# Mutations in a nanobody designed against a DUF4926 domain-containing protein

The site on this DUF4926 domain-containing protein from Eubacteriales poses a problem of mixed chemistry: its strands carry acidic side chains, which are costly to strip of water, beside nonpolar ones. All structures here were computed, and every statement about binding rests on calculation rather than experiment.

Target sequence: MIIENPEIYFGKKIKVFSTSGRMTIGELYGYDYDFDDDGNEFLEFDVENENGLLIGFTEDEIKRIEIVGGRE

Starting nanobody (VHH): QVQLQESGGGLVQAGGSLRLSCAASRSIDSLASMNWYRQPPGMQRELVATILFNGSTNYADSVKGRFTISRDRARNTVYLQMNSLKPEDTGVYYCNAVRIYGDGGRTYDYWGQGTQVTVSS

Modelled complex:
């Protein structure tokens, strides 16, 4: 998935559906940009799941993101 | 990618205390967990204590009530406070950091070189 505006997910509870068919639910802790071996920029998400583990996702590992009822 | 350096080991009398430190070369805010393992003489390495990203801690039964894992995020350092030491606590203590990708599909472990703890009777 290409993510053009990652900041919209900050402070929100999200479901991240991976390309493997698995789903992670948690809060977006942060994101950063990195580079592959060919020099292409890609986005990396860090999500704190409900068990307190930080799970990293690259853009190409993400099929879909859903916002779940925010923390407003 | 993450380099870990343990310190604070040494020789101590039974009933004594030591504090181990593990300095990380990068921010620990990107890590799923940090852990202490130990390897007693002639035995396999065993998990001693865990601190998760959210600050939750877990301990091996053999050290509960005597050991405390903590961290200082500003210094990228994790500590193991070891009180009421026993000869059976003797071993090499290793710092371990874990980064997890893809809902647990890819796990990266980083290890320090270890620090010797010797508890004499």
């Amino acid at each position: 998935m290409i993510i053009e505006n990652p900041e919209i997910y900050f402070g929100k509870k999200i479901k991240v559906f991976s390309t493997s068919g698995r789903m992670t639910i948690g809060e977006l802790y942060g994101y950063d940009y990195d580079f592959d071996d060919d020099g292409n920029e890609f986005l990396e998400f860090d999500v704190e799941n409900e068990n307190g583990l930080l799970i990293g996702f690259t853009e190409d590992e993400i099929k879909r993101i859903e916002i779940v009822g925010g923390r407003e | 990618q993450v380099q870990l350096q343990e310190s604070g080991g040494g020789l101590v009398q039974a009933g004594g205390s030591l504090r181990l430190s593990c300095a990380a070369s990068r921010s620990i805010d990107s890590l799923a967990s940090m852990n202490w393992y130990r390897q007693p003489p002639g035995m396999q390495r065993e998990l001693v204590a865990t601190i998760l990203f959210n600050g939750s801690t877990n301990y091996a039964d053999s050290v509960k009530g005597r050991f405390t894992i903590s961290r200082d995020r500003a210094r990228n350092t994790v500590y193991l406070q070891m009180n009421s030491l026993k000869p059976e606590d003797t071993g090499v203590y290793y710092c371990n950091a874990v980064r997890i990708y893809g809902d647990g599909g890819r796990t990266y472990d980083y290890w320090g070189q270890g620090t010797q703890v010797t508890v004499s009777s």

Numbering runs sequentially along each chain, not by an antibody scheme. Each step mutated the nanobody and was compared with the reference, the best design up to that point. The first reference was the starting design, which could not be placed reliably on the target.

## Step 1: Leu52Gly and Arg99Leu

With Leu52Gly in CDR2 and Arg99Leu in CDR3, the design scored below the reference. The pair removed a nonpolar side chain and a positive charge, but neither design had a dependable pose to explain the result.

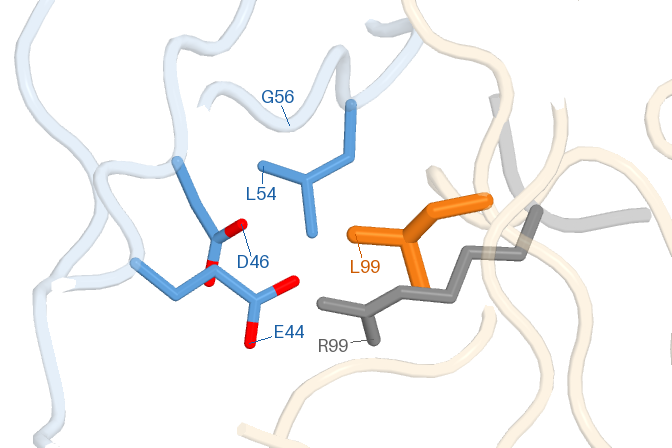
Arg99Leu with target Glu44, Asp46, Leu54 and Gly56; in the close-ups, old side chains are gray, new ones orange and target residues blue. The close-ups each come from a single predicted structure, whose polar contacts are dashed; the text counts only contacts that most of the models share.

## Step 2: Arg99Ser and Gly102Leu

Computed binding went down with Arg99Ser and Gly102Leu, both in CDR3. The same charge was lost and a flexible glycine gained bulk, while the pose remained uncertain.

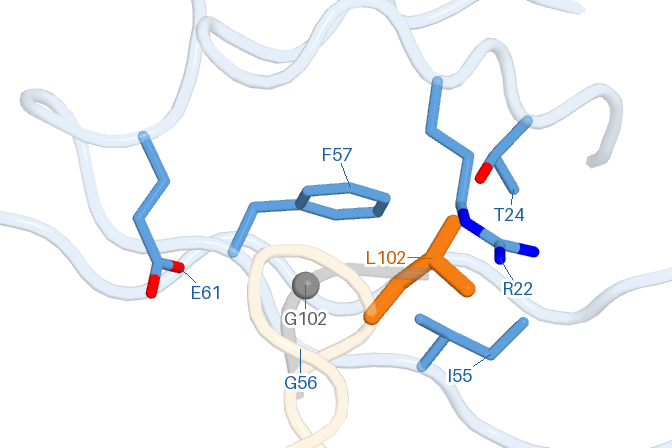
Gly102Leu with target Arg22, Ile55, Gly56 and Phe57.

## Step 3: Ile100Val and Asp103Ile

The CDR3 mutations Ile100Val and Asp103Ile made the modelled interface deteriorate. One shortened a nonpolar side chain and the other removed a carboxylate; no contacts could be assigned.

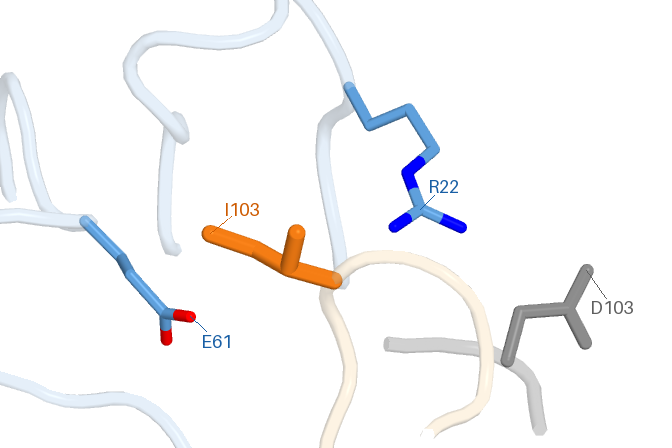
Asp103Ile with target Arg22 and Glu61, the old binder superposed on the new pose.

## Step 4: Asp29Trp and Asp103Ile

Pairing Asp29Trp in CDR1 with Asp103Ile scored below the reference. Trading two acids for hydrophobic residues did not settle the pose, even against an acidic target.

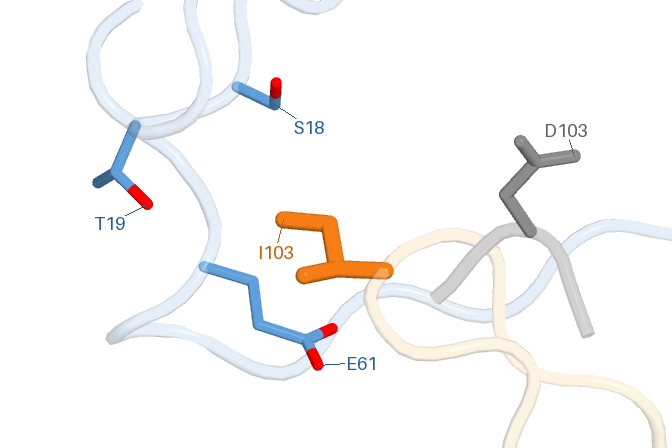
Asp103Ile with target Ser18, Thr19 and Glu61, the old binder superposed on the new pose.

## Step 5: Phe53Leu and Tyr101Gly

Phe53Leu in CDR2 and Tyr101Gly in CDR3 brought computed binding down. Two aromatic rings were removed, with no trustworthy contacts to show which mattered.

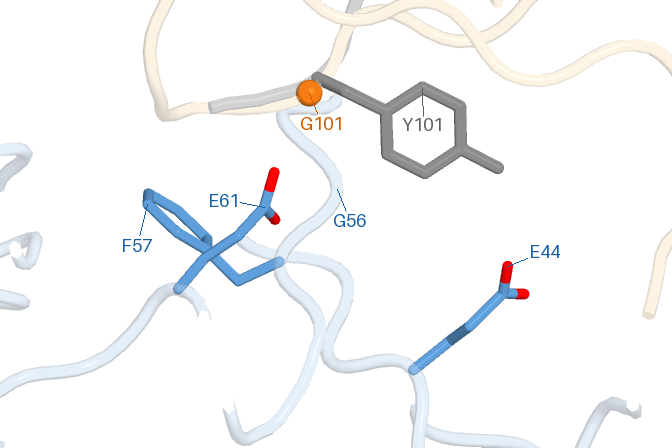
Tyr101Gly with target Glu44, Gly56, Phe57 and Glu61.

## Step 6: Ile100Tyr and Tyr101Asn

After Ile100Tyr and Tyr101Asn, the modelled interface deteriorated. The aromatic ring effectively moved back one position in CDR3, and placement stayed unresolved.

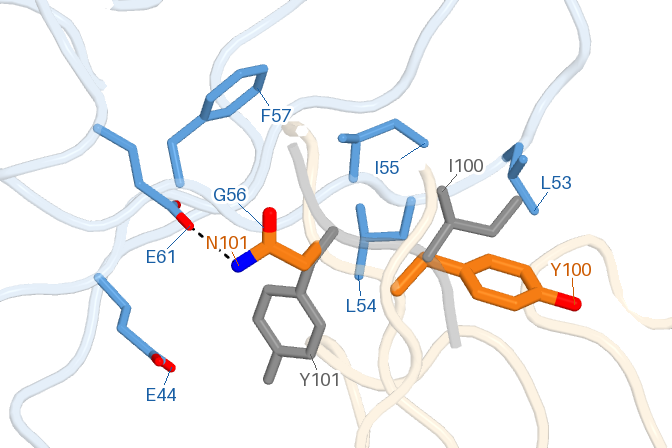
Ile100Tyr and Tyr101Asn with target Glu44, Ile55, Gly56 and Phe57.

## Step 7: Asn54Gly and Tyr101Phe

Asn54Gly in CDR2 with Tyr101Phe scored about level with the reference. Phenylalanine kept the ring without its hydroxyl, and the pose was still unreliable. The starting design was retained.

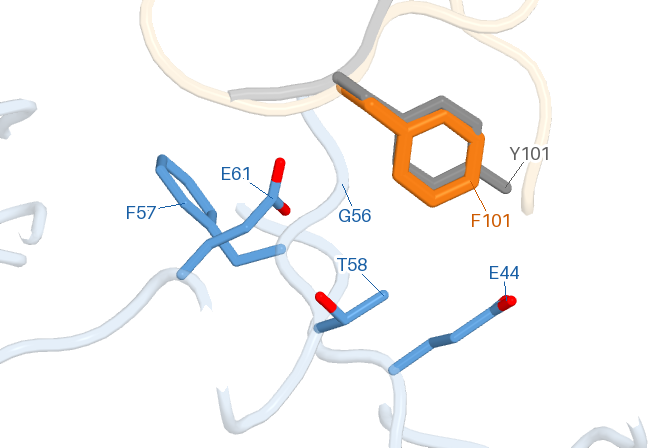
Tyr101Phe with target Glu44, Gly56, Phe57 and Thr58.

## Step 8: Ser30Phe and Tyr101Trp

With Ser30Phe in CDR1 and Tyr101Trp, the modelled interface improved, and this design became the reference. A credible pose emerged, with binder Phe30 against target Asp46 and Leu54, and binder Trp101 across target Glu44, Gly56, Phe57 and Thr58. Glycine leaves the target backbone exposed, which plausibly suited a broad, flat indole, although the two mutations' contributions could not be separated.

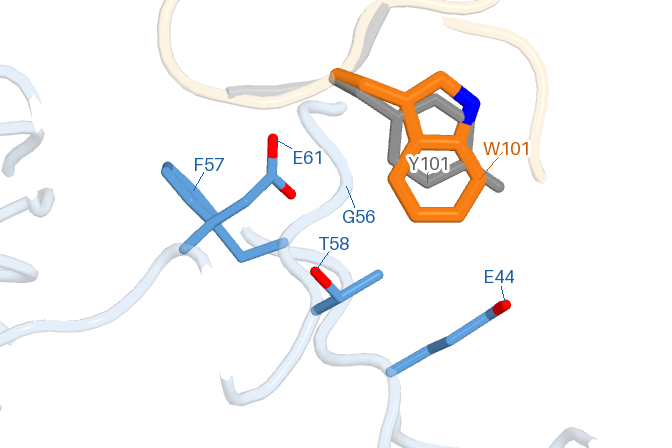
Tyr101Trp with target Glu44, Gly56, Phe57 and Thr58.

## Step 9: Phe53Gly and Asp103Ile

Phe53Gly and Asp103Ile scored far below the new reference, and the pose became uncertain. Binder Phe53 had rested on target Tyr29, Glu48 and Leu54, while binder Asp103 had lain against target Arg22 and hydrogen-bonded to Thr24. Glycine cannot supply that packing, nor isoleucine a side-chain hydrogen bond, so either loss may have contributed.

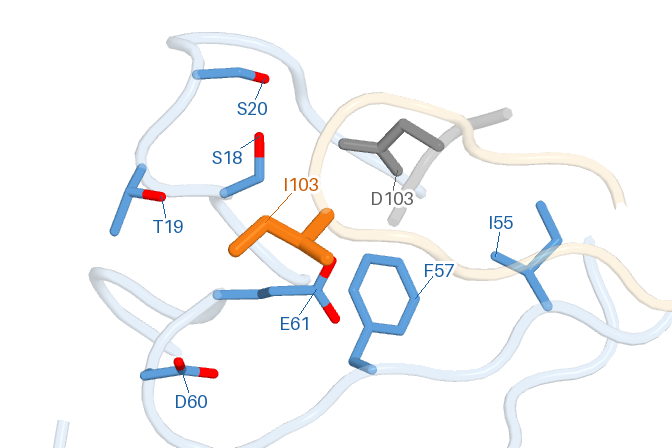
Asp103Ile with target Ser18, Thr19, Ser20 and Glu61, the variant superposed on the earlier design's pose.

## Step 10: Ala32Gly and Leu52Ser

Computed binding went down with Ala32Gly in CDR1 and Leu52Ser. Binder Ala32 had only grazed target Leu53 and Leu54, and binder Leu52 had brushed target Asn51, Gly52 and Leu53. Such light contacts did not readily explain why the pose lost definition.

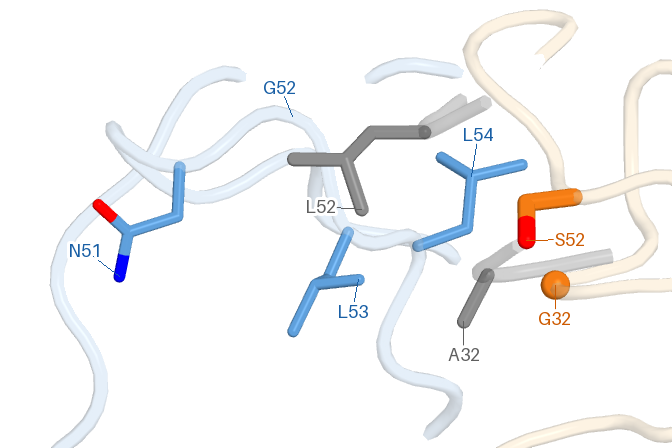
Ala32Gly and Leu52Ser with target Asn51, Gly52, Leu53 and Leu54.

## Step 11: Asn54Ile and Ile100Gln

The modelled interface deteriorated sharply with Asn54Ile and Ile100Gln, leaving no reliable pose. Binder Asn54 had touched target Gly52 and shared a backbone hydrogen bond with it. Binder Ile100 had packed against target Ile55 and bonded backbone to backbone with Gly56. Polar glutamine was probably a poorer partner for that isoleucine.

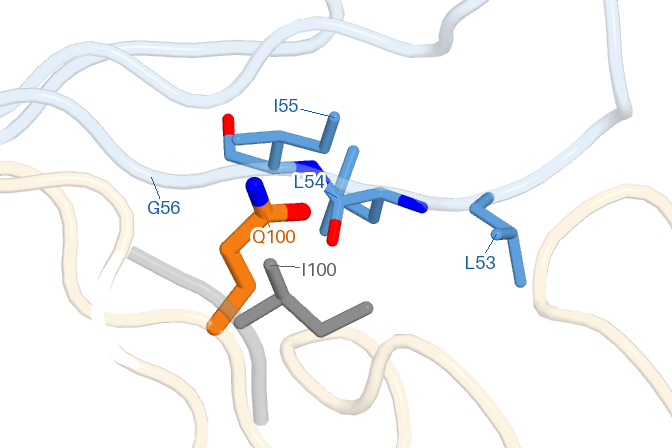
Ile100Gln with target Leu53, Leu54, Ile55 and Gly56, the variant superposed on the earlier design's pose.

## Step 12: Arg99Lys and Gly105Phe

Arg99Lys and Gly105Phe, both in CDR3, scored above the reference and were carried forward. Binder Arg99 had formed a salt bridge with target Asp46; lysine bridged both Glu44 and Asp46. Binder Gly105 had lacked a persistent contact, whereas phenylalanine met target Arg22, Leu53 and Ile55. Added charge pairing and nonpolar burial could each have helped.

Elsewhere, binder Phe30 reached target Gly30 and Asp32, and binder Asn54 lost its contacts with target Gly52. Binder Asp103 left target Arg22 and came near the like-charged Glu61.

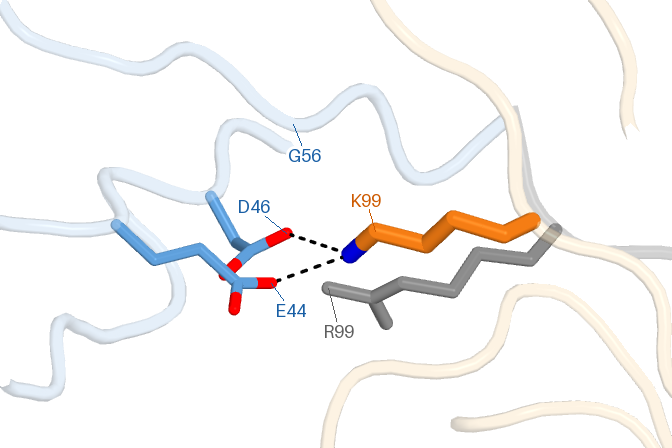
Arg99Lys with target Glu44, Asp46 and Gly56.

## Step 13: Leu52Ala and Thr107Ile

Computed binding went up greatly with Leu52Ala and the CDR3 mutation Thr107Ile, making this design the reference. Neither position touched the target consistently before or after, although binder Asp103 gained a hydrogen bond and packing with target Ser18. Direct contacts did not explain so large a gain; an effect on loop conformation was possible.

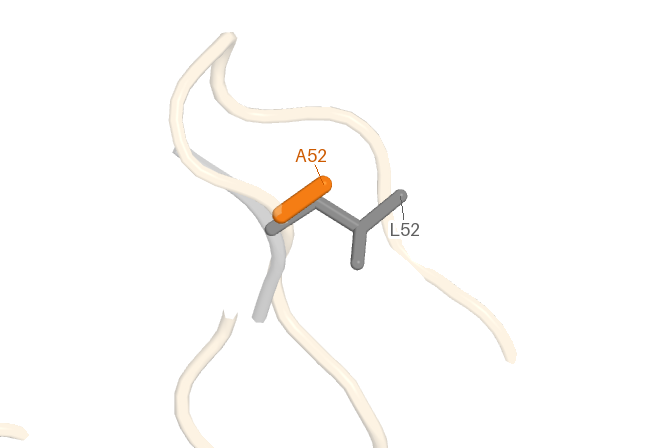
Leu52Ala, with no target residue near enough to be drawn.

## Step 14: Gly104Val and Arg106Ala

Gly104Val and Arg106Ala in CDR3 left computed binding essentially unchanged, and the reference stood. The backbone hydrogen bond from binder Gly104 to target Ser20 gave way to faint valine contacts with Ser20 and Arg22. Alanine abolished the salt bridge from binder Arg106 to target Glu61. New backbone hydrogen bonds from binder Asp103 to target Ser18 and Ser20 may have compensated.

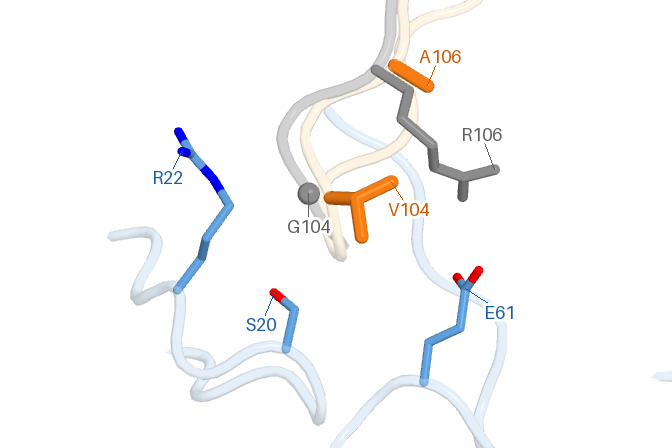
Gly104Val and Arg106Ala with target Ser20, Arg22 and Glu61.

## Step 15: Leu31Met and Ser56Arg

Leu31Met in CDR1 and Ser56Arg in CDR2 scored on a par with the reference and were not kept. Binder residue 31 only skimmed target Leu54 in either form, and residue 56 found no lasting partner. Binder Phe30 lost target Asp32, and framework Arg73 lost its hydrogen bond to target Tyr29, at no evident net cost.

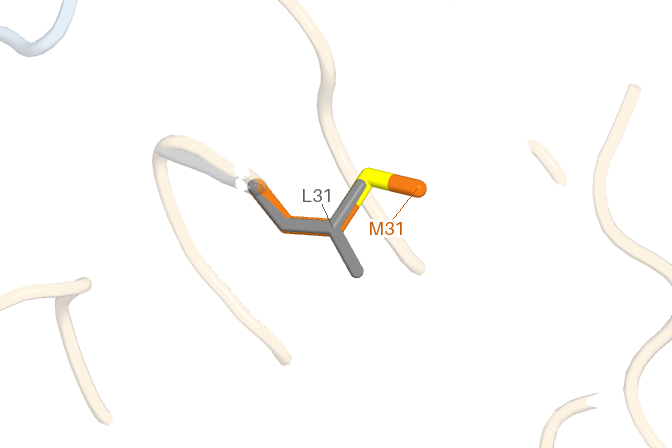
Leu31Met, with no target residue within drawing range.

## Step 16: Phe53Tyr and Lys99Asn

Phe53Tyr and Lys99Asn sent computed binding far down. Tyrosine kept most of the phenylalanine's contacts, lost target Leu53, and added hydrogen bonds to target Glu48 and the Gly52 backbone. Neutral asparagine lost both salt bridges to target Glu44 and Asp46, while binder Asp103 lost contacts with target Ser18 and Thr19. The missing charge was a likely cause, consistent with steps 1 and 2, though never tested alone.

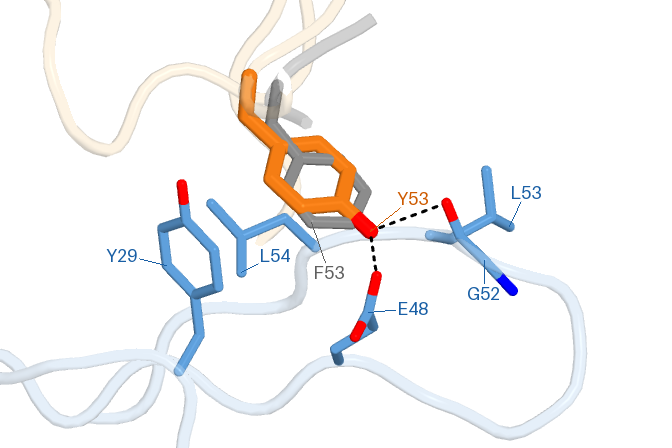
Phe53Tyr with target Tyr29, Glu48, Gly52, Leu53 and Leu54.

## Step 17: Trp101Leu and Gly104Asn

With Trp101Leu and Gly104Asn, the modelled interface deteriorated greatly. Of the tryptophan's four target partners, leucine retained only Gly56. Asparagine lost the backbone bond to target Ser20 and merely grazed Arg22. Binder Asp103 shifted from target Thr19, Ser20 and Glu61 toward Arg22, and binder Phe105 gained target Leu53. Because a variant carrying Val104 had been tolerated, losing the indole seemed the likelier cause.

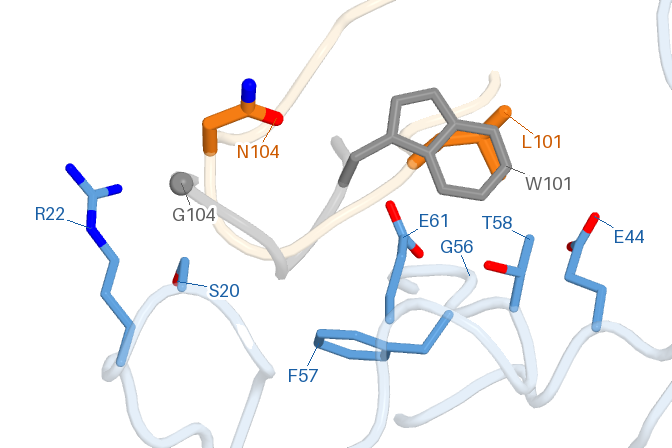
Trp101Leu and Gly104Asn with target Ser20, Arg22, Glu44, Gly56, Phe57 and Thr58.

## Step 18: Ile100Pro and Phe105Val

The design carrying Ile100Pro and Phe105Val scored far below the reference and had no dependable pose. Proline lacks an amide hydrogen and restricts the backbone, which could have disrupted pairing with target Gly56 and packing on Ile55. Valine also removed the ring that had rested on target Arg22.

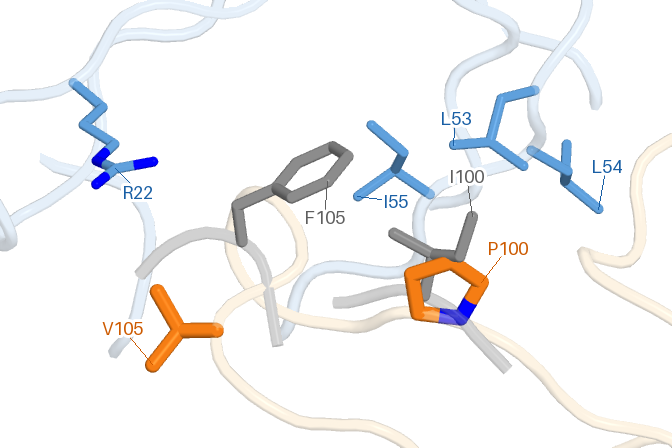
Ile100Pro and Phe105Val with target Arg22, Leu53, Leu54 and Ile55.

## The resulting design

The best design was that of step 13, carrying Ser30Phe, Leu52Ala, Arg99Lys, Tyr101Trp, Gly105Phe and Thr107Ile. It scored far above the start, and its interface was predicted with confidence.

Final nanobody: QVQLQESGGGLVQAGGSLRLSCAASRSIDFLASMNWYRQPPGMQRELVATIAFNGSTNYADSVKGRFTISRDRARNTVYLQMNSLKPEDTGVYYCNAVKIWGDGFRIYDYWGQGTQVTVSS

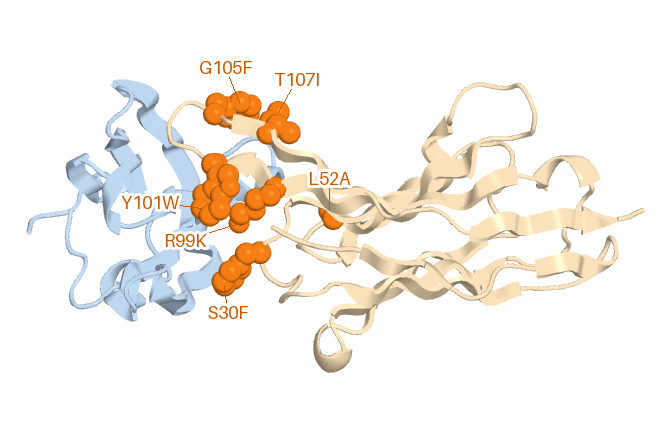
The whole final complex, with the target pale blue, the binder pale orange and side chains differing from the start as orange spheres.

## What the predictions favored at this site

The predictions favored aromatic residues spread over the target's strands: binder Phe30 on target residues 29–32 and Asp46, binder Phe53 on target Tyr29, Glu48 and residues 52–54, and binder Trp101 on target Glu44 and residues 56–58. Binder Phe105 covered target Arg22.

CDR3 also supplied a cation, Lys99, for target Glu44 and Asp46, and a nonpolar Ile100 for target Ile55. The backbones of binder Ile100 and Gly102 paired with target Gly56, while binder Asp103 hydrogen-bonded to target residues 18–20 despite the nearby Glu61. Binder Ala52 and Ile107 were favored together, for reasons that remained unclear. The salt bridge from binder Arg106 to target Glu61 appeared dispensable, and that from binder Arg26 to target Asp34 was untested.

Since mutations always came in pairs, single-position preferences remained inferences. The predictions argued against a neutral residue at binder position 99, a nonaromatic one at 101, isoleucine at 103, and replacing Phe53 or Ile100 with any of the residues tried.